The binder covered the C-terminal helix and tail of a DUF1499 domain-containing protein from a Planctomycetota bacterium, along with a neighboring helix, part of a strand and an N-terminal loop. All structures and binding effects here were computed rather than measured.

Target sequence: MGCSTSDSEEHPGLKPVRVPIRRESVFEEAKNLASELPGWRVVRADEREFVIVCERAGGMLAPASTVTIRVEGPEGLPSATVHCSSESRGGLFARDRQNVLEFMTPFRRRVC

Starting antibody Fv: VH: EVQLVESGGGLVQPGGSLRLSCAASGFTFSSYAMTWVRQAPGKGLEWVSVIKIFGNTHYADSVKGRFTISRHNSKNTLFLQMNSLRAEDTAVYYCARISGDGSFAVWGQGTTVTVSS VL: DIQMTQSPSSLSASVGDRVTITCRASQSIYNYLNWYQQKPGKAPKLLIFAASSLQTGAPSRFSGSGSGTDFTLTISSLQPEDFATYYCQQENNFRLLTFGQGTKLEIK

This is the structural model for those sequences.
Amino acid sequence: MGCSTSDSEEHPGLKPVRVPIRRESVFEEAKNLASELPGWRVVRADEREFVIVCERAGGMLAPASTVTIRVEGPEGLPSATVHCSSESRGGLFARDRQNVLEFMTPFRRRVC
Amino acid sequence: EVQLVESGGGLVQPGGSLRLSCAASGFTFSSYAMTWVRQAPGKGLEWVSVIKIFGNTHYADSVKGRFTISRHNSKNTLFLQMNSLRAEDTAVYYCARISGDGSFAVWGQGTTVTVSS
Amino acid sequence: DIQMTQSPSSLSASVGDRVTITCRASQSIYNYLNWYQQKPGKAPKLLIFAASSLQTGAPSRFSGSGSGTDFTLTISSLQPEDFATYYCQQENNFRLLTFGQGTKLEIK
């Protein structure tokens, strides 16, 4: 069971973020934020595909999870969309929704 | 050691202009959204404007079209250009840093703007 | 537009009393609500963020609760230094960062 940002979500922290800025600049800021979050570890930052893969440490009963941040947009234009998704490896108390909110809320505060 | 210091307040006639500055120190200025909040004498807090890390801006309806928020990241300075000033713009103006949790945890001491004939 | 209404506008209470101040949003703001204390002649000071998280350095007698539209700031045992005006602030929009009108708390 996972969680992904979507335009159909009612909660603002679960919607994609659209920024009138080139995807390269938006990607760097997403990487900066992901590197600052407590309990998050950036495993890969792919500057060609504009994807950041993070591991979120598990808790008491919560499983470890993989959080993926994607920055999409046309090359050379000031238009980018940020998505976040989280997948957990089993466990009864998956925190995928919380993981998406923990990235997207402060990101939206910075850029929107 | 984190500090915000406002300046540029003063007395101005209705219809006049004034530019406020907020000098920031002790933190990486370019990494934070910054905001202005005002308080008329004896009144409550009124949010005025915000500027985000990429330079996009938002304004309260009461100041939209008259006030312009801006920032100069290399000089660690936030600005508020106030045009077409009215008596109801009389207030103490605070700048504040927006924390990652969304709160205004760091404030300046304020600068006073008086709009009077 | 999200309207924030604080209640009461003012109140008086005695040292040691439990004081409750409320803030109501005209539509859901989830937990995107902060509380500030302001003393005369001073800049506001953050007390509570994310509806219920106590700011570092704020006294533990302060607590926040609520989500959605109805929020409460509670002072469990009022102290003389708690004389101040208290403001809630919503940030659900992230673009319009509206304050409530304030609640003036007088000790006596």
């Amino acid at each position: 069971m996972g969680c992904s940002t979507s335009d159909s979500e009612e909660h603002p922290g679960l919607k994609p973020v659209r920024v009138p800025i080139r995807r390269e600049s938006v990607f760097e800021e997403a990487k900066n934020l992901a590197s600052e979050l407590p309990g998050w570890r950036v495993v890969r930052a792919d500057e060609r595909e504009f994807v950041i893969v993070c591991e979120r440490a598990g808790g008491m009963l919560a499983p470890a999870s993989t959080v993926t941040i994607r920055v999409e947009g046309p090359e050379g234009l000031p238009s980018a969309t940020v998505h976040c998704s989280s997948e957990s490896r089993g466990g009864l108390f998956a925190r995928d929704r919380q993981n998406v909110l923990e990235f997207m809320t402060p990101f939206r505060r910075r850029v929107c | 050691e984190v500090q915000l210091v406002e300046s540029g307040g003063g007395l101005v006639q209705p219809g006049g202009s004034l530019r406020l500055s907020c000098a920031a120190s002790g933190f990486t200025f370019s990494s934070y959204a910054m905001t202005w909040v005002r308080q008329a004498p004896g009144k409550g807090l009124e949010w005025v404007s915000v500027i985000k890390i990429f330079g996009n801006t938002h304004y309260a309806d009461s100041v939209k079209g008259r006030f312009t928020i801006s920032r100069h990241n290399s000089k660690n300075t936030l600005f508020l250009q106030m045009n077409s000033l009215r008596a109801e713009d009389t207030a103490v103006y605070y700048c504040a840093r927006i924390s990652g949790d969304g709160s205004f945890a760091v404030w300046g001491q304020g600068t006073t703007v008086t709009v009077s004939s | 537009d999200i309207q924030m209404t604080q209640s009461p506008s003012s109140l008086s209470a005695s040292v040691g009393d439990r004081v409750t101040i409320t803030c109501r949003a005209s539509q859901s703001i989830y937990n995107y609500l902060n509380w500030y204390q302001q003393k005369p002649g001073k800049a506001p000071k953050l007390l509570i963020f994310a509806a219920s998280s106590l700011q570092t350095g704020a006294p533990s007698r302060f607590s926040g609760s609520g989500s959605g539209t109805d929020f409460t700031l509670t002072i469990s045992s009022l102290q003389p230094e708690d004389f101040a005006t208290y403001y809630c602030q919503q940030e659900n929009n992230f673009r319009l960062l509206t304050f409530g009108q304030g609640t003036k708390l007088e000790i006596k």

HC and LC mark the binder's heavy and light chains, numbered sequentially; residues with no chain label belong to the target. Initially, CDR-H2 lay against the C-terminus, CDR-H3 and CDR-L3 met at Arg109, and CDR-L1 reached the loop around His11.

Step 1 changed HC Gly100 to His and LC Glu91 to Lys, which in the model seemed to strongly disfavor complex formation relative to the start. Arg109 had formed a hydrogen bond with the glycine backbone and a salt bridge with the glutamate; now the binder could not be placed reliably. Repulsion between lysine and Arg109 was plausible, though the bulkier histidine may have contributed.

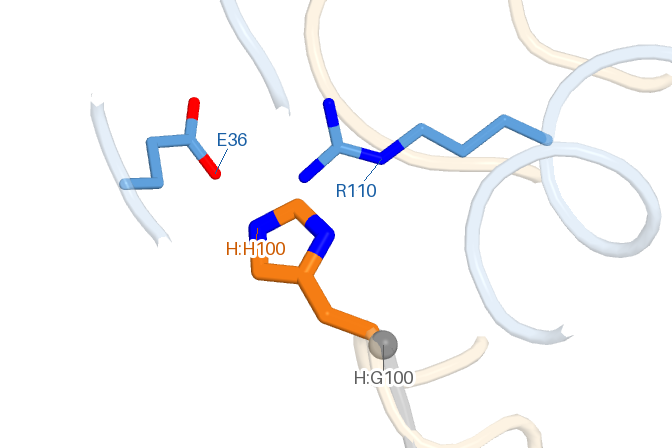
HC Gly100 to His overlaid on the earlier pose near Glu36 and Arg110, with the old residue gray, the new orange and the target blue. Only one of the repeated predictions is pictured each time, with dashes for its possible hydrogen bonds; the text follows the consensus of the predictions, so the two can differ.

Step 2, LC Asn31 to Asp with LC Asn92 to Asp, gave a stronger predicted hit and became the current lead. Neither aspartate made a steady contact, and a faint touch between LC position 92 and Pro12 disappeared. Elsewhere, HC Ser31 gained hydrogen bonds to Glu29 and Arg110, while LC Tyr30 lost its bond to the Glu10 backbone. The local contacts did not explain the gain.

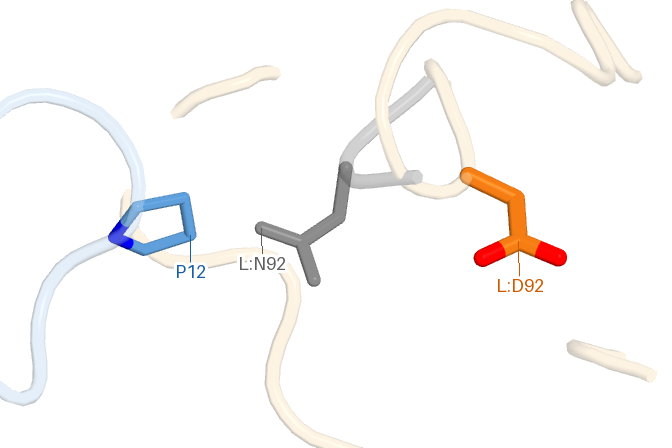
LC Asn92 to Asp beside Pro12.

Once step 3 changed HC Gly100 to Val and HC Gly102 to Ser, the modelled interaction was strengthened, and both mutations were kept. Valine packed against Leu33, while serine found no steady partner. Arg109 lost its backbone partners at HC positions 100 and 101 but gained packing from HC Ile98. Added hydrophobic contact may have outweighed the lost hydrogen bonds, although neither mutation was tested alone.

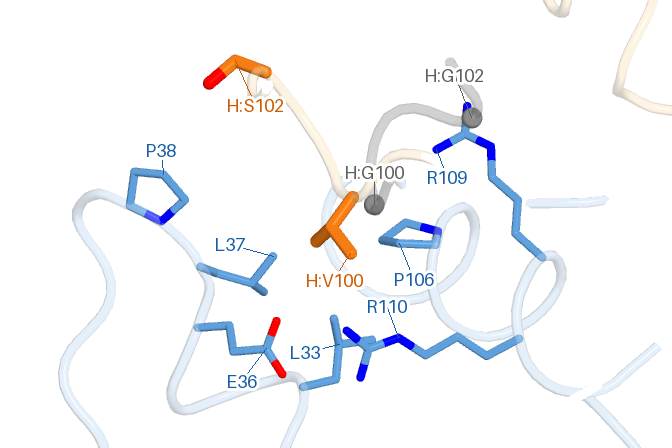
HC Gly100 to Val and HC Gly102 to Ser, with Leu33, Leu37 and Arg109.

Step 4, LC Asp92 to Asn, seemed to leave predicted complex formation about the same, so the current lead retained aspartate. The restored asparagine only grazed Pro12. This indifference suggested that LC Asp31 had been the more useful half of step 2.

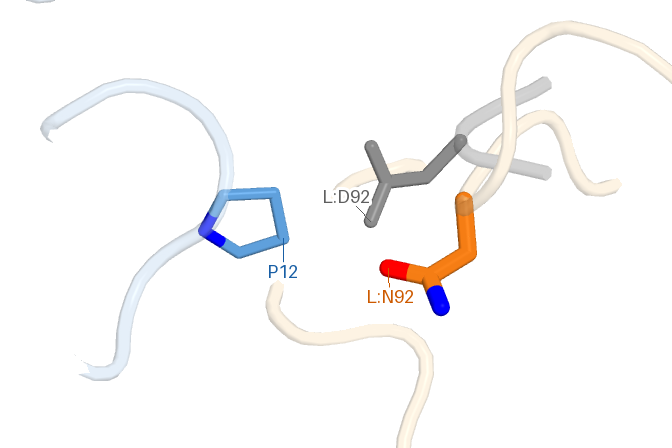
LC Asp92 to Asn beside Pro12.

In step 5, the binder with HC Ile98 to Pro was a stronger predicted hit and took over as the current lead. Proline packed against Arg109, as isoleucine had. Around it, HC Val100 reached Leu37 and the HC Ser102 backbone hydrogen-bonded to Arg109, while LC Tyr30 settled against Glu10. Because proline restricts the backbone, it may have held CDR-H3 in a better-fitting shape.

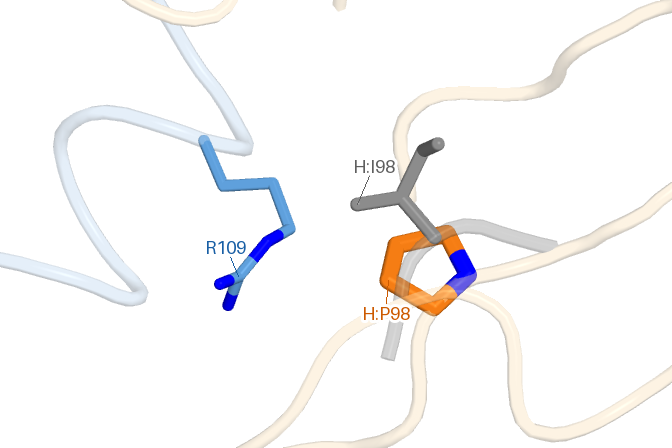
HC Ile98 to Pro beside Arg109.

Once step 6 changed HC Tyr32 to Phe and HC Phe54 to Thr, the computed interaction was undermined. Removing the tyrosine hydroxyl cost a hydrogen bond to Glu36. HC Phe54 had spanned Val19, Ile21, Ser25, Val26, Glu29 and Val111, whereas threonine reached only Ile21 and Val111. HC Asn56 also lost its bond to the Val111 backbone. Both the polar losses and the poorer cover of this largely hydrophobic patch could have mattered.

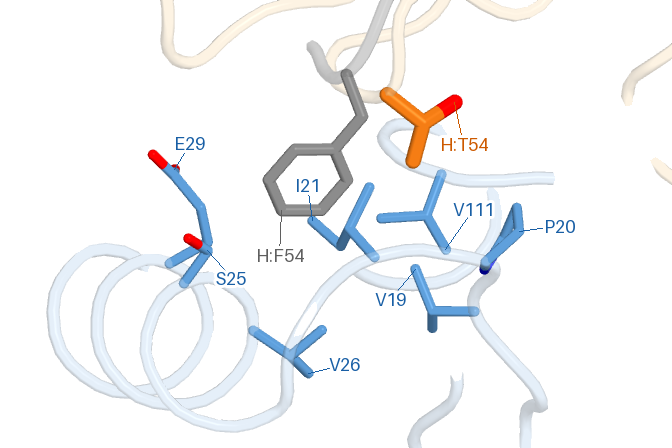
HC Phe54 to Thr among Val19, Ile21, Val26 and Val111.

Step 7, HC Ser31 to Val with HC Phe54 to Trp, appeared to disfavor the modelled complex relative to the current lead. Valine kept the backbone bond to Arg110 but had no hydroxyl for Glu29. Tryptophan covered the old patch except Ser25, and HC Tyr32 lost its bond to Glu36. The larger ring found no new partners, though the missing hydrogen bonds could equally have explained the decline.

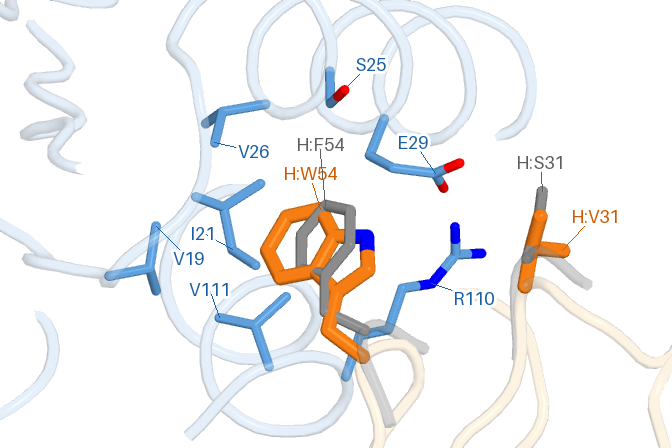
HC Phe54 to Trp and HC Ser31 to Val, with Ile21, Glu29, Arg110 and Val111.

Step 8, HC Ser102 to Leu with HC Ser103 to Ala, produced a far weaker predicted hit than the current lead. Leucine preserved the backbone bond to Arg109, and alanine gave up only a marginal touch there. Packing shifted elsewhere, with gains at Arg110 and Thr105 and losses at Pro38 and Glu10. These changes hardly accounted for so large a drop; perhaps the serines supported the loop's shape.

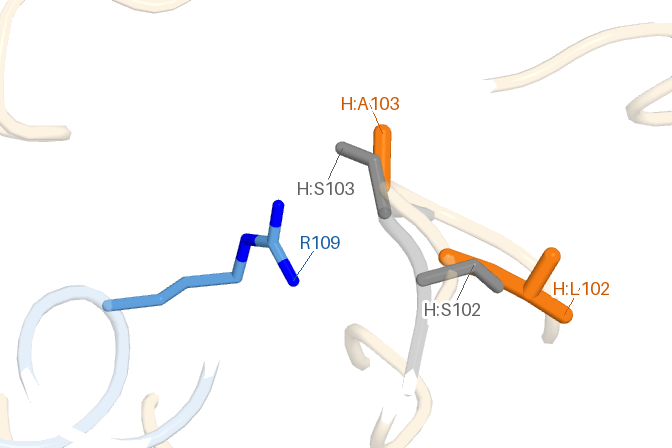
HC Ser102 to Leu and HC Ser103 to Ala near Arg109.

With HC Val100 to Arg in step 9, the predicted interaction was weakened. Valine had rested against Glu36 and Leu37; arginine lay on Leu37 and Pro38 without forming a salt bridge. Arg109 now bonded to the backbone of HC positions 99 to 101 instead of HC Ser102, and HC Ser31 lost its bond to Glu29. A compact hydrophobic residue apparently suited this spot better than a long, charged one.

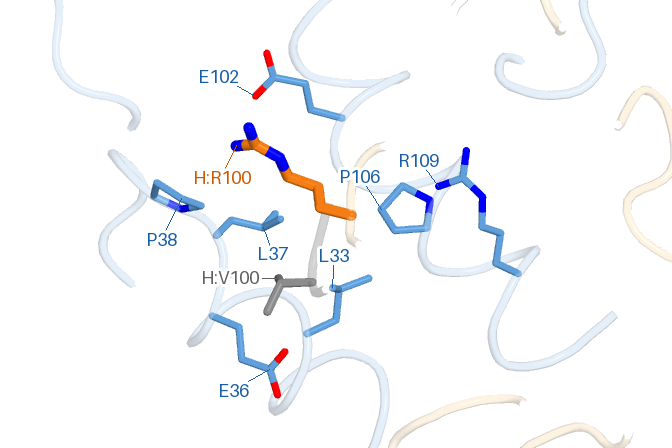
HC Val100 to Arg among Glu36, Leu37, Pro38 and Arg109.

Step 10, HC Ile53 to Glu with HC Val100 to Tyr, was predicted to strongly disfavor complex formation relative to the current lead. No dependable binding arrangement emerged. The isoleucine had packed against Glu29, Arg110 and Val111, with a backbone bond to Arg110. Glutamate may have been repelled by Glu29, or tyrosine may have been too large for valine's place beside Leu37.

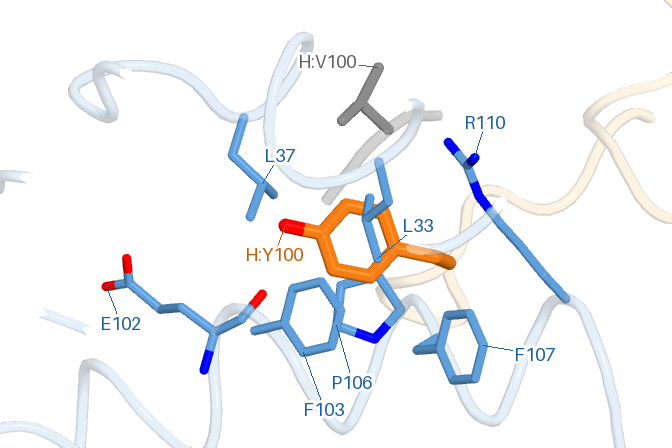
HC Val100 to Tyr overlaid on the earlier pose near Leu33, Leu37, Pro106 and Arg110.

In step 11, the binder with HC Phe54 to Pro and LC Tyr30 to Arg was a far weaker computed hit than the current lead. Its position on the target became uncertain. The mutations removed aromatic rings from both the Val111 patch and the Glu10, His11 and Pro12 stretch. Either loss could have been responsible, and proline may also have distorted CDR-H2.

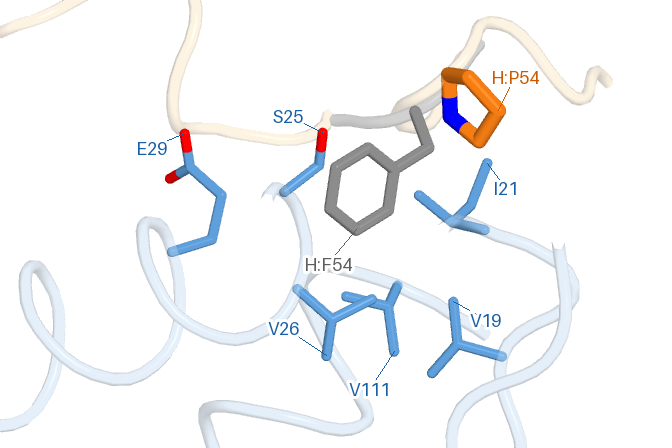
HC Phe54 to Pro overlaid on the earlier pose near Val19, Ile21, Val26 and Val111.

Once step 12 changed LC Asp31 to Asn and LC Tyr32 to Phe, the modelled interaction was undermined. By then the aspartate both packed against and hydrogen-bonded to His11; asparagine kept only the bond. Phenylalanine still lay on His11 and Pro12 but lost tyrosine's bond to the Gly13 backbone. The charge, the hydroxyl or both probably helped hold this loop.

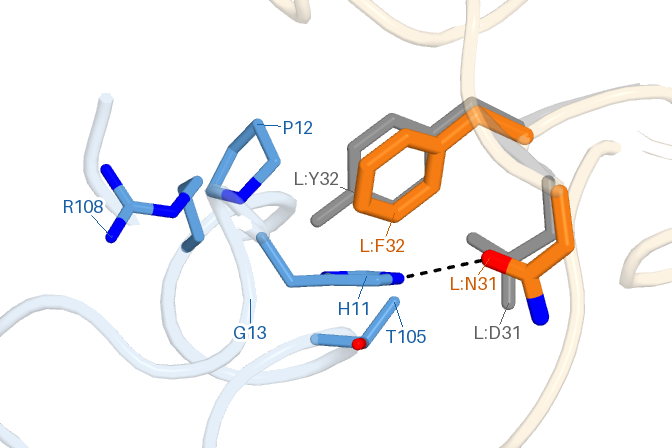
LC Tyr32 to Phe and LC Asp31 to Asn, with His11, Pro12 and Gly13.

Step 13, LC Tyr30 to Met with LC Phe94 to Glu, seemed to disfavor the predicted complex relative to the current lead. Methionine retained His11 and Pro12 but not Glu10. The phenylalanine had lain across Thr105, Arg108 and Arg109, whereas glutamate made no lasting contact despite those positive charges. That surface may have preferred a ring, though the two mutations could not be separated.

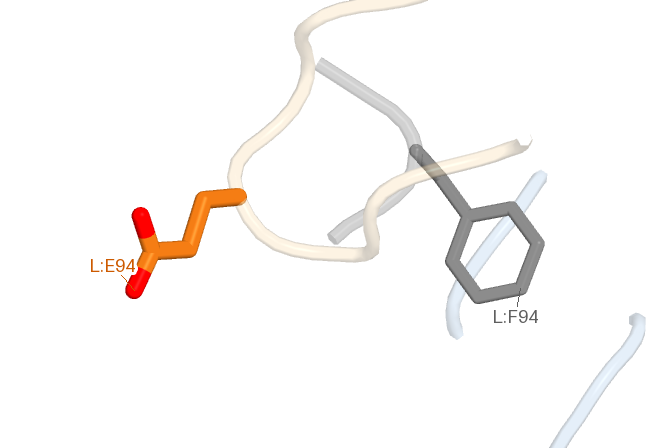
LC Phe94 to Glu, with the old binder overlaid on the new pose.

Step 14, HC Phe54 to Leu, gave a far weaker predicted hit than the current lead. Leucine kept Ile21, Val26 and Val111 but missed Val19, Ser25 and Glu29, and HC Ser31 and HC Tyr32 lost their hydrogen bonds to the target. This isolated mutation suggested that hydrophobicity alone was insufficient, and that the patch needed the reach of a flat ring.

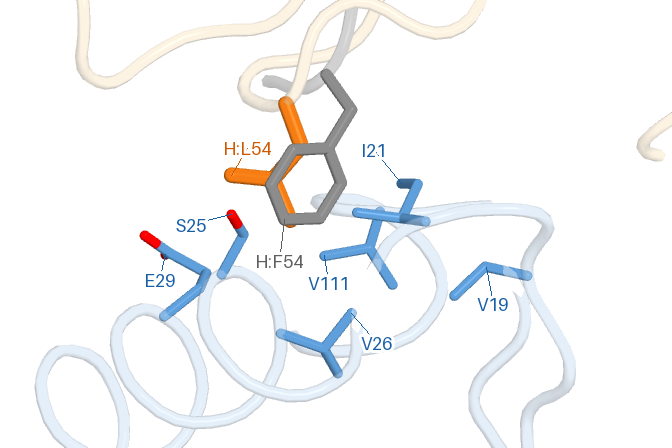
HC Phe54 to Leu among Val19, Ile21, Ser25, Val26, Glu29 and Val111.

Once step 15 changed HC Asp101 to Glu, the computed interaction was roughly preserved, and the current lead stayed. Packing against Pro38 gave way to a backbone bond with Arg109, which also gained HC Ser99 as a partner and lost HC Ser102. HC Val100 traded Glu36 for Pro106. The exchanges apparently balanced out.

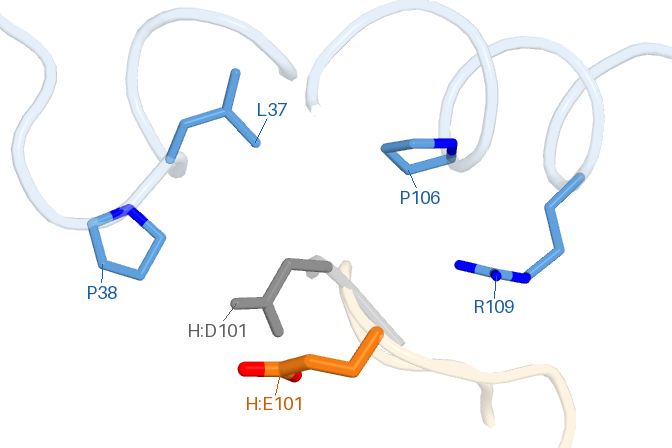
HC Asp101 to Glu near Leu37, Pro38, Pro106 and Arg109.

The best design overall was the one from step 5, predicted to bind far better than the start. It carried HC Ile98 to Pro, HC Gly100 to Val, HC Gly102 to Ser, LC Asn31 to Asp and LC Asn92 to Asp.

Final sequence: VH: EVQLVESGGGLVQPGGSLRLSCAASGFTFSSYAMTWVRQAPGKGLEWVSVIKIFGNTHYADSVKGRFTISRHNSKNTLFLQMNSLRAEDTAVYYCARPSVDSSFAVWGQGTTVTVSS VL: DIQMTQSPSSLSASVGDRVTITCRASQSIYDYLNWYQQKPGKAPKLLIFAASSLQTGAPSRFSGSGSGTDFTLTISSLQPEDFATYYCQQEDNFRLLTFGQGTKLEIK

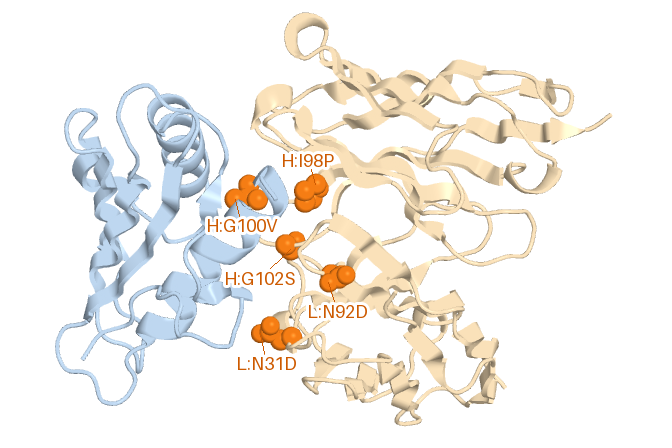
The final complex, with the target pale blue, the binder pale orange and side chains that differ from the start as orange spheres.

For this target, the predictions favored phenylalanine at HC position 54 on the patch around Ile21 and Val111, hydrophobic HC Ile53 beside it, and polar HC Lys52, HC Asn56 and HC His58 bonding to the C-terminal backbone. They favored surrounding Arg109 with acidic LC Glu91, aromatic LC Phe94 and a CDR-H3 containing rigid HC Pro98, compact HC Val100 and small, polar HC Ser102 and HC Ser103. The preferred design also offered hydroxyls from HC Ser31 and HC Tyr32 to Glu29 and Glu36, and met the His11 loop with LC Tyr30, LC Asp31 and LC Tyr32. Conservative swaps were tolerated at LC position 92 and HC position 101.

The clearest things to avoid were leucine at HC position 54 and arginine at HC position 100. With less certainty, paired mutations argued against other replacements for HC Phe54, stripping interface rings or hydroxyls, adding bulk to CDR-H3, and placing like charges beside Arg109 or Glu29.